# Designing a minibinder for a Paenibacillus polymer-forming cytoskeletal protein

The target is a polymer-forming cytoskeletal protein from Paenibacillus, or possibly one domain of it.

Target sequence: MFKSKNNPMNPNTTDTLIGEGTIFEGTIKSSATIRIEGTITGSIECSGDVMIGEKGNVKCNISARDVVLAGKLHGDVTTKGKIVIASTGQLYGNVSTPSFTIQEGGIFHGISTMHTKNSQESTTPIQTSSNIASNQ

Starting binder sequence: SNSFIHFQSKGKPISMTAEVDENGDVVFYITINGKDYVVRFPYDEDDVYYYIEFSKDGLTIKRIN

Here is the predicted structure of the unmutated complex.
Amino acid sequence: MFKSKNNPMNPNTTDTLIGEGTIFEGTIKSSATIRIEGTITGSIECSGDVMIGEKGNVKCNISARDVVLAGKLHGDVTTKGKIVIASTGQLYGNVSTPSFTIQEGGIFHGISTMHTKNSQESTTPIQTSSNIASNQ
Amino acid sequence: SNSFIHFQSKGKPISMTAEVDENGDVVFYITINGKDYVVRFPYDEDDVYYYIEFSKDGLTIKRIN
Repeated sequence: MFKSKNNPMNPNTTDTLIGEGTIFEGTIKSSATIRIEGTITGSIECSGDVMIGEKGNVKCNISARDVVLAGKLHGDVTTKGKIVIASTGQLYGNVSTPSFTIQEGGIFHGISTMHTKNSQESTTPIQTSSNIASNQ
Repeated sequence: SNSFIHFQSKGKPISMTAEVDENGDVVFYITINGKDYVVRFPYDEDDVYYYIEFSKDGLTIKRIN
């Protein structure tokens, strides 16, 4: 067997690939990794990972474990793990995720829902209008 | 209440990671020109929403209640 990792990893076991030049409208459901290099409109319901490549142009609401965005996405994203907007990625829409990362060059314009838990301690006393201006 | 944070990049890269820590605080890790900044918003019993605008021109984070 071998490889298993489990990784999710074993990213080499992508079960669905939507290639450049494909235009799809509808709902995609999967329990494994979906890689998108084409155009999709509709919704994506995945219990695994979704990777949108630089050529991907997606207008979908997405539910997934992890999402990596290097192309363009218009729509709402819900992840159980994380979302990463790579340096070429553009996201216009709302995100609900316990963790998201935007790499330099990426674009995000929208609302992020961050679920808070219970006990807490406030360590940011000057929160109402904090401006750590660039180049100061 | 409103919380507002604005970073402006003048040709220097910005990157960001946001996550909810084990205490329920929302923490933003921001890197500008190789230097790291940490901005922490205190726990709230309700879900907390952040409007975020991130581009080469800057980063704006606004907490919405």

Every structure and every effect on binding described here comes from computation, not experiment.

## Q8→P + M16→D + Y49→S

In the starting binder, Q8 in strand 1 has no lasting target contact. M16, in strand 2, lies against the target's F100 and I102 and forms a backbone hydrogen bond with I102. Loop residue Y49 rests on the target's I111 and T113.

The combination is predicted to weaken binding, and its placement on the target is uncertain. Any of the substitutions could be responsible: proline disrupts strands, aspartate brings charge to a nonpolar patch, and serine gives up the ring's surface.

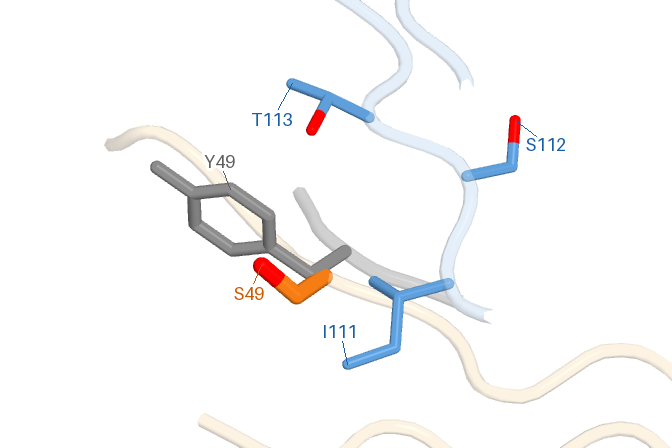
Y49→S beside the target's I111, S112 and T113, with the old side chain gray, the new one orange and target residues blue. These views use one predicted model apiece and draw its polar contacts as dashes; a bond that most other predictions lack is treated as absent in the text.

## S15→N + E53→N

The binder's S15, in strand 2, touches the target's Q103 and E104, while E53 in strand 5 grazes the target's F108 and H109.

The calculation disfavors the pair and yields no reliable complex. Asparagine is a poor strand former, which may matter at either position.

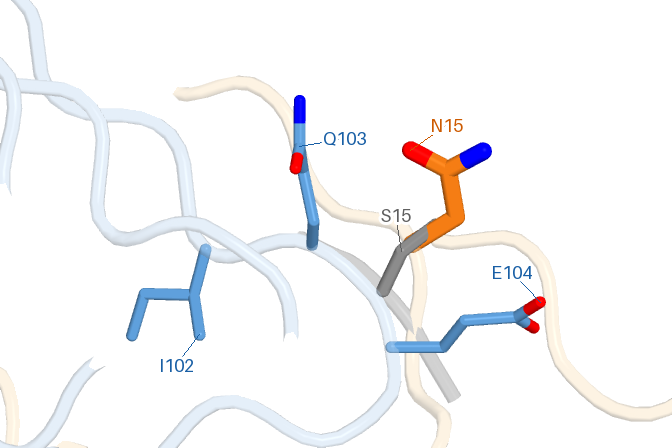
S15→N near the target's I102, Q103 and E104.

## S15→T + F54→Y

S15 again starts beside the target's Q103 and E104. F54, in binder strand 5, lies against the target's I102 and G106.

The result is a predicted loss, with no trustworthy binding geometry. Both substitutions add bulk, and tyrosine's hydroxyl may suit a nonpolar contact poorly, but their effects cannot be separated.

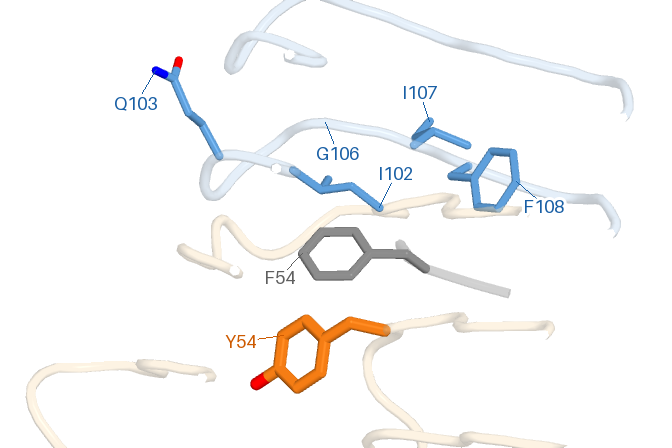
F54→Y among the target's I102, Q103, G106, I107 and F108.

## F7→Y + R40→K + I52→V

Neither F7 in binder strand 1 nor R40 in strand 4 keeps in touch with the target. I52, in strand 5, meets the target's F100 and F108.

Predicted binding is essentially unchanged, and the starting design stays. The substitutions are conservative, but the modelled complex is too uncertain to show that valine preserves isoleucine's contacts.

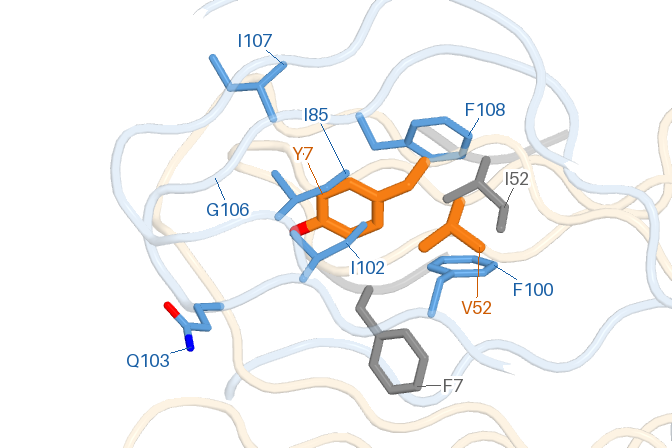
I52→V and F7→Y, with target residues including F100, I102 and F108.

## D46→R

D46 sits in a binder loop and only brushes the target's T116.

Reversing its charge is predicted to weaken binding, and the binder's position becomes doubtful. So marginal a contact does not explain the loss.

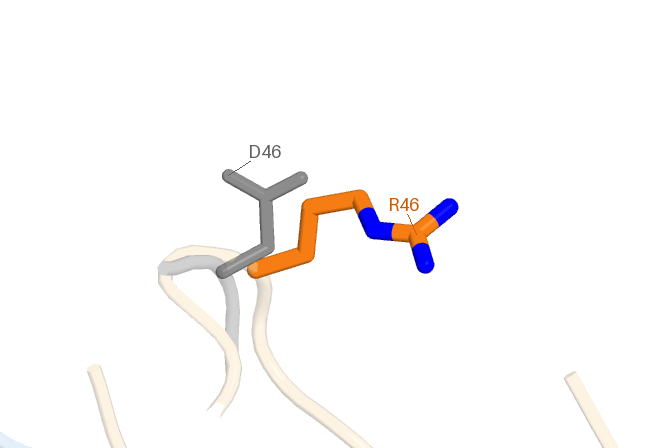
D46→R, with no target residue close enough to be drawn.

## I5→L + V26→A + F41→Y

V26, in binder strand 3, touches the target's M114. I5 in strand 1 and F41 in strand 4 have no persistent target contacts.

Together these substitutions bring a large predicted gain, making this the best design so far. A26 still reaches M114, and L5 and Y41 form no steady contacts. The binder shifts, and its V48 loses a backbone hydrogen bond to M114. These contacts offer no explanation, though altered packing within the binder might present its strands more favorably.

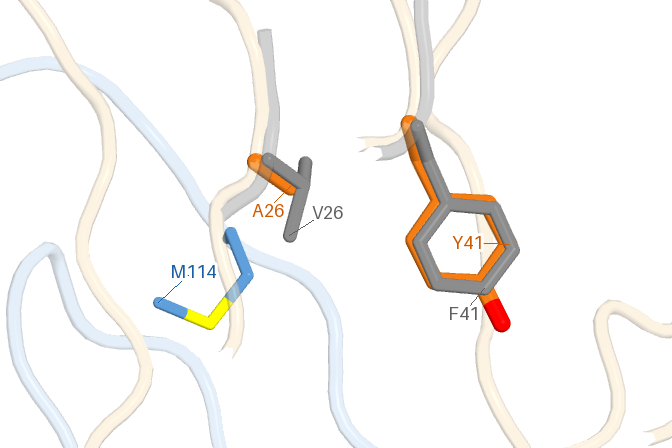
V26→A and F41→Y with the target's M114, the old binder overlaid on the new pose.

## S15→E + Y51→W + F54→Y

In the best design so far, S15 touches the target's Q103, and Y51 in strand 5 skims the target's G110 and I111. F54 rests on the target's I102 and G106, and its backbone hydrogen-bonds to F108.

This design is strongly disfavored by the calculation and cannot be placed reliably. All three side chains grow, so crowding is plausible, and glutamate might also be repelled by the target's nearby E104.

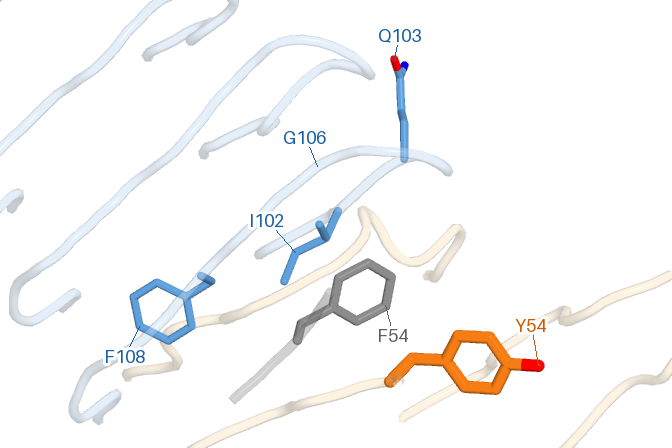
F54→Y beside the target's I102, Q103, G106 and F108.

## Y41→F

Y41, in binder strand 4, has no regular contact with the target. The substitution restores the starting residue.

Removing the hydroxyl is predicted to strengthen binding, and this becomes the best design so far, retaining L5 and A26. F41 makes no steady contact either, but the binder shifts and its E19 leaves the target's S99. The benefit is probably indirect, perhaps through better internal packing. The earlier gain therefore seems to come from I5→L, V26→A or both.

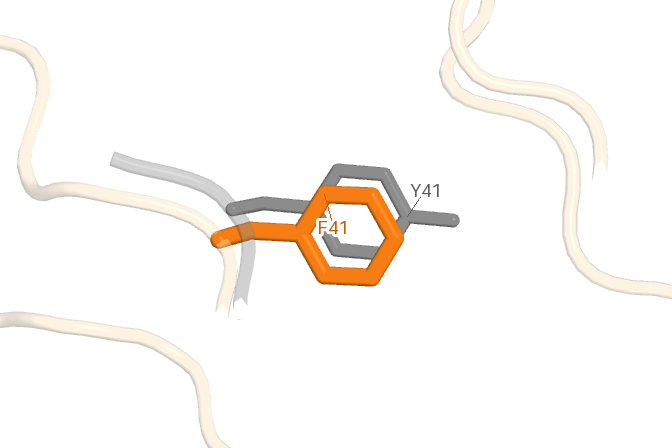
Y41→F, with no target residue near enough to appear.

## P13→Y + I64→L

Both positions lie in binder loops, P13 against the target's E104 and I64 against its I111.

The calculation returns a large loss. Y13 and L64 keep the same partners, and as the binder shifts, its T17 and Y43 gain side-by-side contact with the target's T101 and T116, respectively. Added contacts evidently need not mean a better fit. Losing proline's rigidity or isoleucine's shape could be the cost.

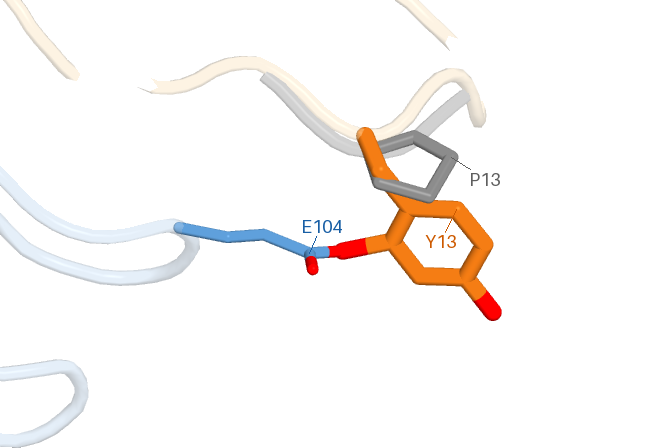
P13→Y beside the target's E104, the old binder overlaid on the new pose.

## Y50→A + I52→V

These residues of binder strand 5 pair with the target's backbone. Y50 hydrogen-bonds to S112 and lies against M114, while I52 hydrogen-bonds to G110 and touches F108.

Trimming both is predicted to weaken binding sharply, leaving no dependable complex. Since I52→V appeared earlier in a neutral design, the loss of Y50's ring is the likelier cause, although that design had a different background and an uncertain structure.

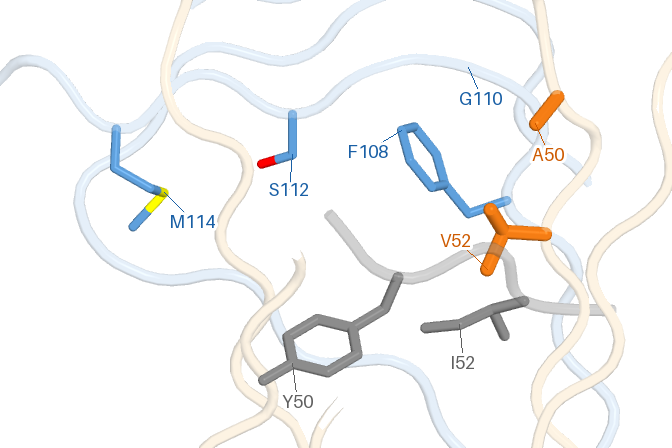
I52→V and Y50→A with the target's F108, G110, S112 and M114.

## P13→Y + A18→I

The binder's P13 touches the target's E104. A18, in strand 2, forms a backbone hydrogen bond with the target's F100 and sits against M114.

A large predicted loss follows, and the binding geometry is unresolved. Isoleucine may not fit where alanine's methyl group sits, but P13→Y has already featured in a loss and could account for this one.

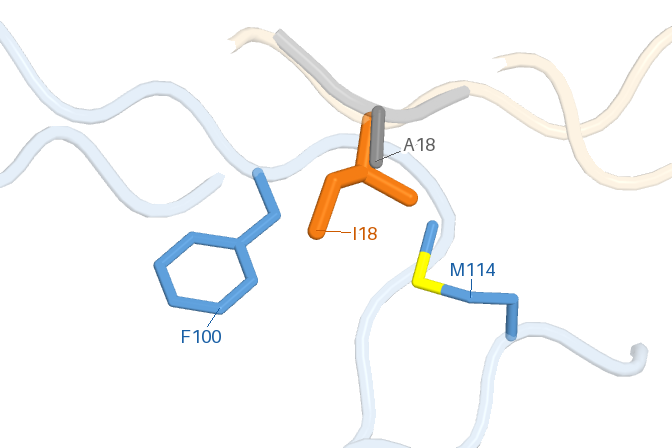
A18→I near the target's F100 and M114.

## Y51→Q

The binder's Y51 makes only glancing contact with the target's G110 and I111.

Glutamine here is strongly disfavored by the calculation, which finds no convincing placement. The light contacts hardly explain this. The aromatic ring may instead support strand 5, whose neighboring residues bond to the target.

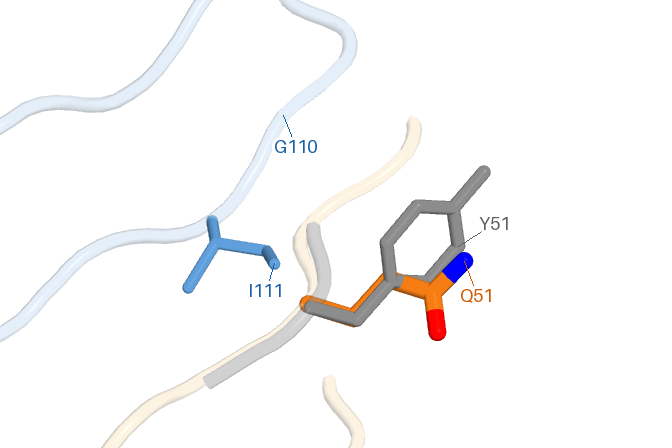
Y51→Q beside the target's G110 and I111.

## N2→R + A26→V

N2, in a loop at the binder's N-terminus, has no stable target contact. A26 touches the target's M114, and valine is the starting residue at this position.

The pair gives a predicted gain and is carried forward, along with L5. R2 forms no lasting contact, while V26 meets M114. Valine may fill that space better and stabilize strand 3, but a contribution from arginine cannot be excluded.

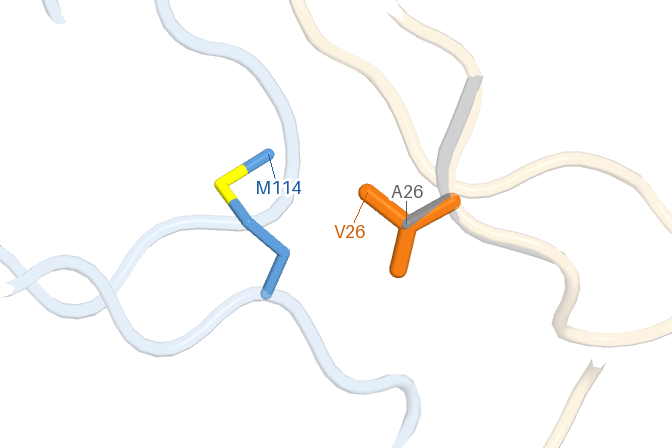
A26→V beside the target's M114, the old binder overlaid on the new pose.

## V20→L

V20, in binder strand 2, hydrogen-bonds through its backbone to the target's P98 and nestles against M114, H115 and T116.

This small enlargement is predicted to weaken binding greatly. L20 keeps the hydrogen bond and the M114 contact but loses H115 and T116. Valine's compact shape, branched close to the backbone, apparently suits this target loop better than leucine's longer reach.

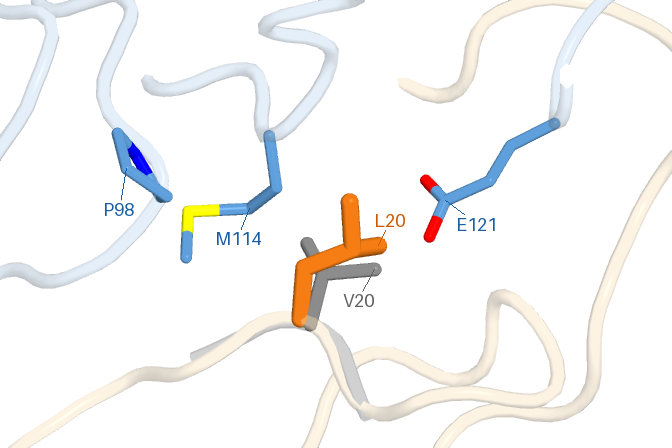
V20→L with the target's P98, M114 and E121, the old binder overlaid on the new pose.

## A18→L + E22→K + F54→I

A18 bonds to the backbone of the target's F100 and touches M114. E22, in a binder loop, has no consistent partner. F54 covers the target's I102 and G106 and bonds to the backbone of F108.

The predicted loss is large, and no reliable arrangement emerges. A bulky residue at 18 again accompanies a loss, which suggests limited room, although removing the ring at 54 or reversing the charge at 22 could also contribute.

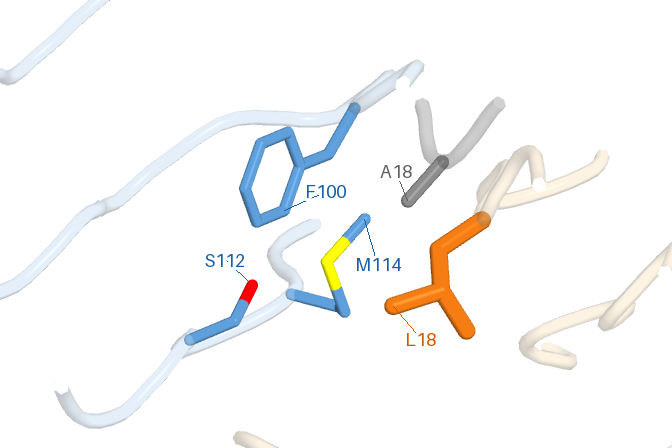
A18→L near the target's F100, S112 and M114.

## Y50→R + F54→Y + I64→T

The binder's Y50 lies on the target's M114 and bonds to S112. F54 meets the target's I102, G106 and F108, and I64 touches its I111.

The calculation heavily disfavors this design and leaves its position unsettled. Each substitution adds polarity at a largely nonpolar contact, a plausible shared cause.

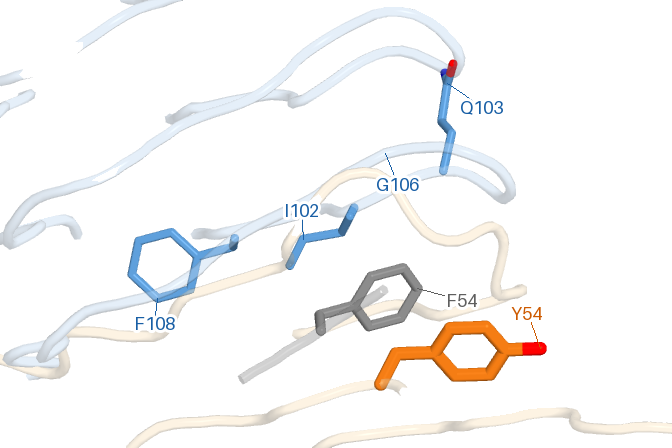
F54→Y with the target's I102, Q103, G106 and F108.

## T17→H + Y49→L

T17, in binder strand 2, hydrogen-bonds to the target's T101. Y49 rests on the target's I111 and T113.

Predicted binding falls steeply, and the binder adopts a different pose. H17 still hydrogen-bonds to T101, but L49 only grazes I111 and loses T113. The missing aromatic surface is a likely contributor, though histidine may also disturb the fit.

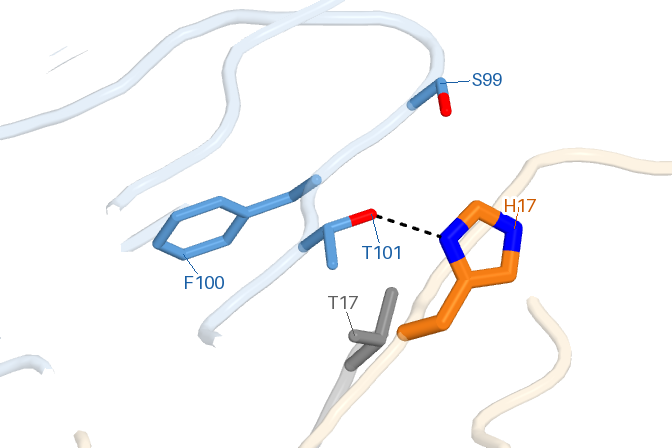
T17→H with the target's S99, F100 and T101, the old binder overlaid on the new pose.

## The final design and what the target favors

The best design overall is the one produced by N2→R + A26→V.

Final binder sequence: SRSFLHFQSKGKPISMTAEVDENGDVVFYITINGKDYVVRFPYDEDDVYYYIEFSKDGLTIKRIN

It differs from the start only by N2→R + I5→L, yet is predicted to bind far more strongly, with a confidently modelled interface. Neither residue steadily touches the target, so their influence is presumably indirect, and neither was tested alone.

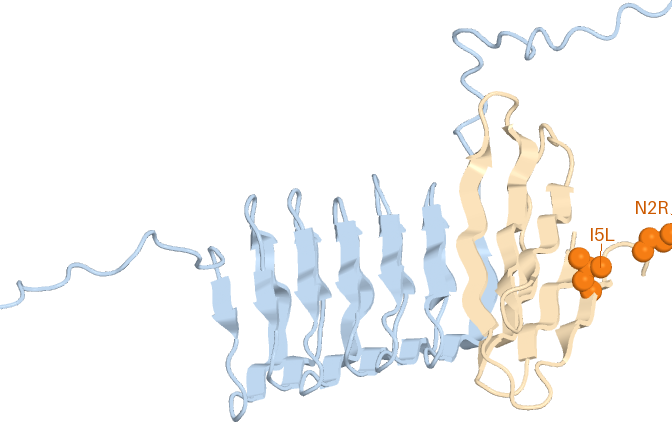
The final complex, with the target pale blue, the binder pale orange and side chains that differ from the start as orange spheres.

The predictions favor a binder that pairs backbone to backbone with two target segments. M16, A18 and V20 of binder strand 2 bond to the target's I102, F100 and P98, while Y50, I52 and F54 of strand 5 bond to its S112, G110 and F108.

Closely fitted, mostly nonpolar side chains accompany this pairing. Around the target's M114, the favored set is a small A18, compact V20 and V26, and an aromatic Y50. The binder's M16 and F54 cover the target's I102, I52 meets F108, and Y49 and I64 cover I111. At the margins, the favored design keeps P13, a small polar S15 and a hydrogen-bonding T17.

Single substitutions argue against leucine at binder position 20, glutamine at 51, arginine at 46 and tyrosine at 41. Combined substitutions suggest, less firmly, avoiding bulk at 15 and 18, added polarity at 16, 54 and 64, and the replacement of P13, Y49 or Y50. The calculations favor preserving these contacts while adjusting the residues that may support them.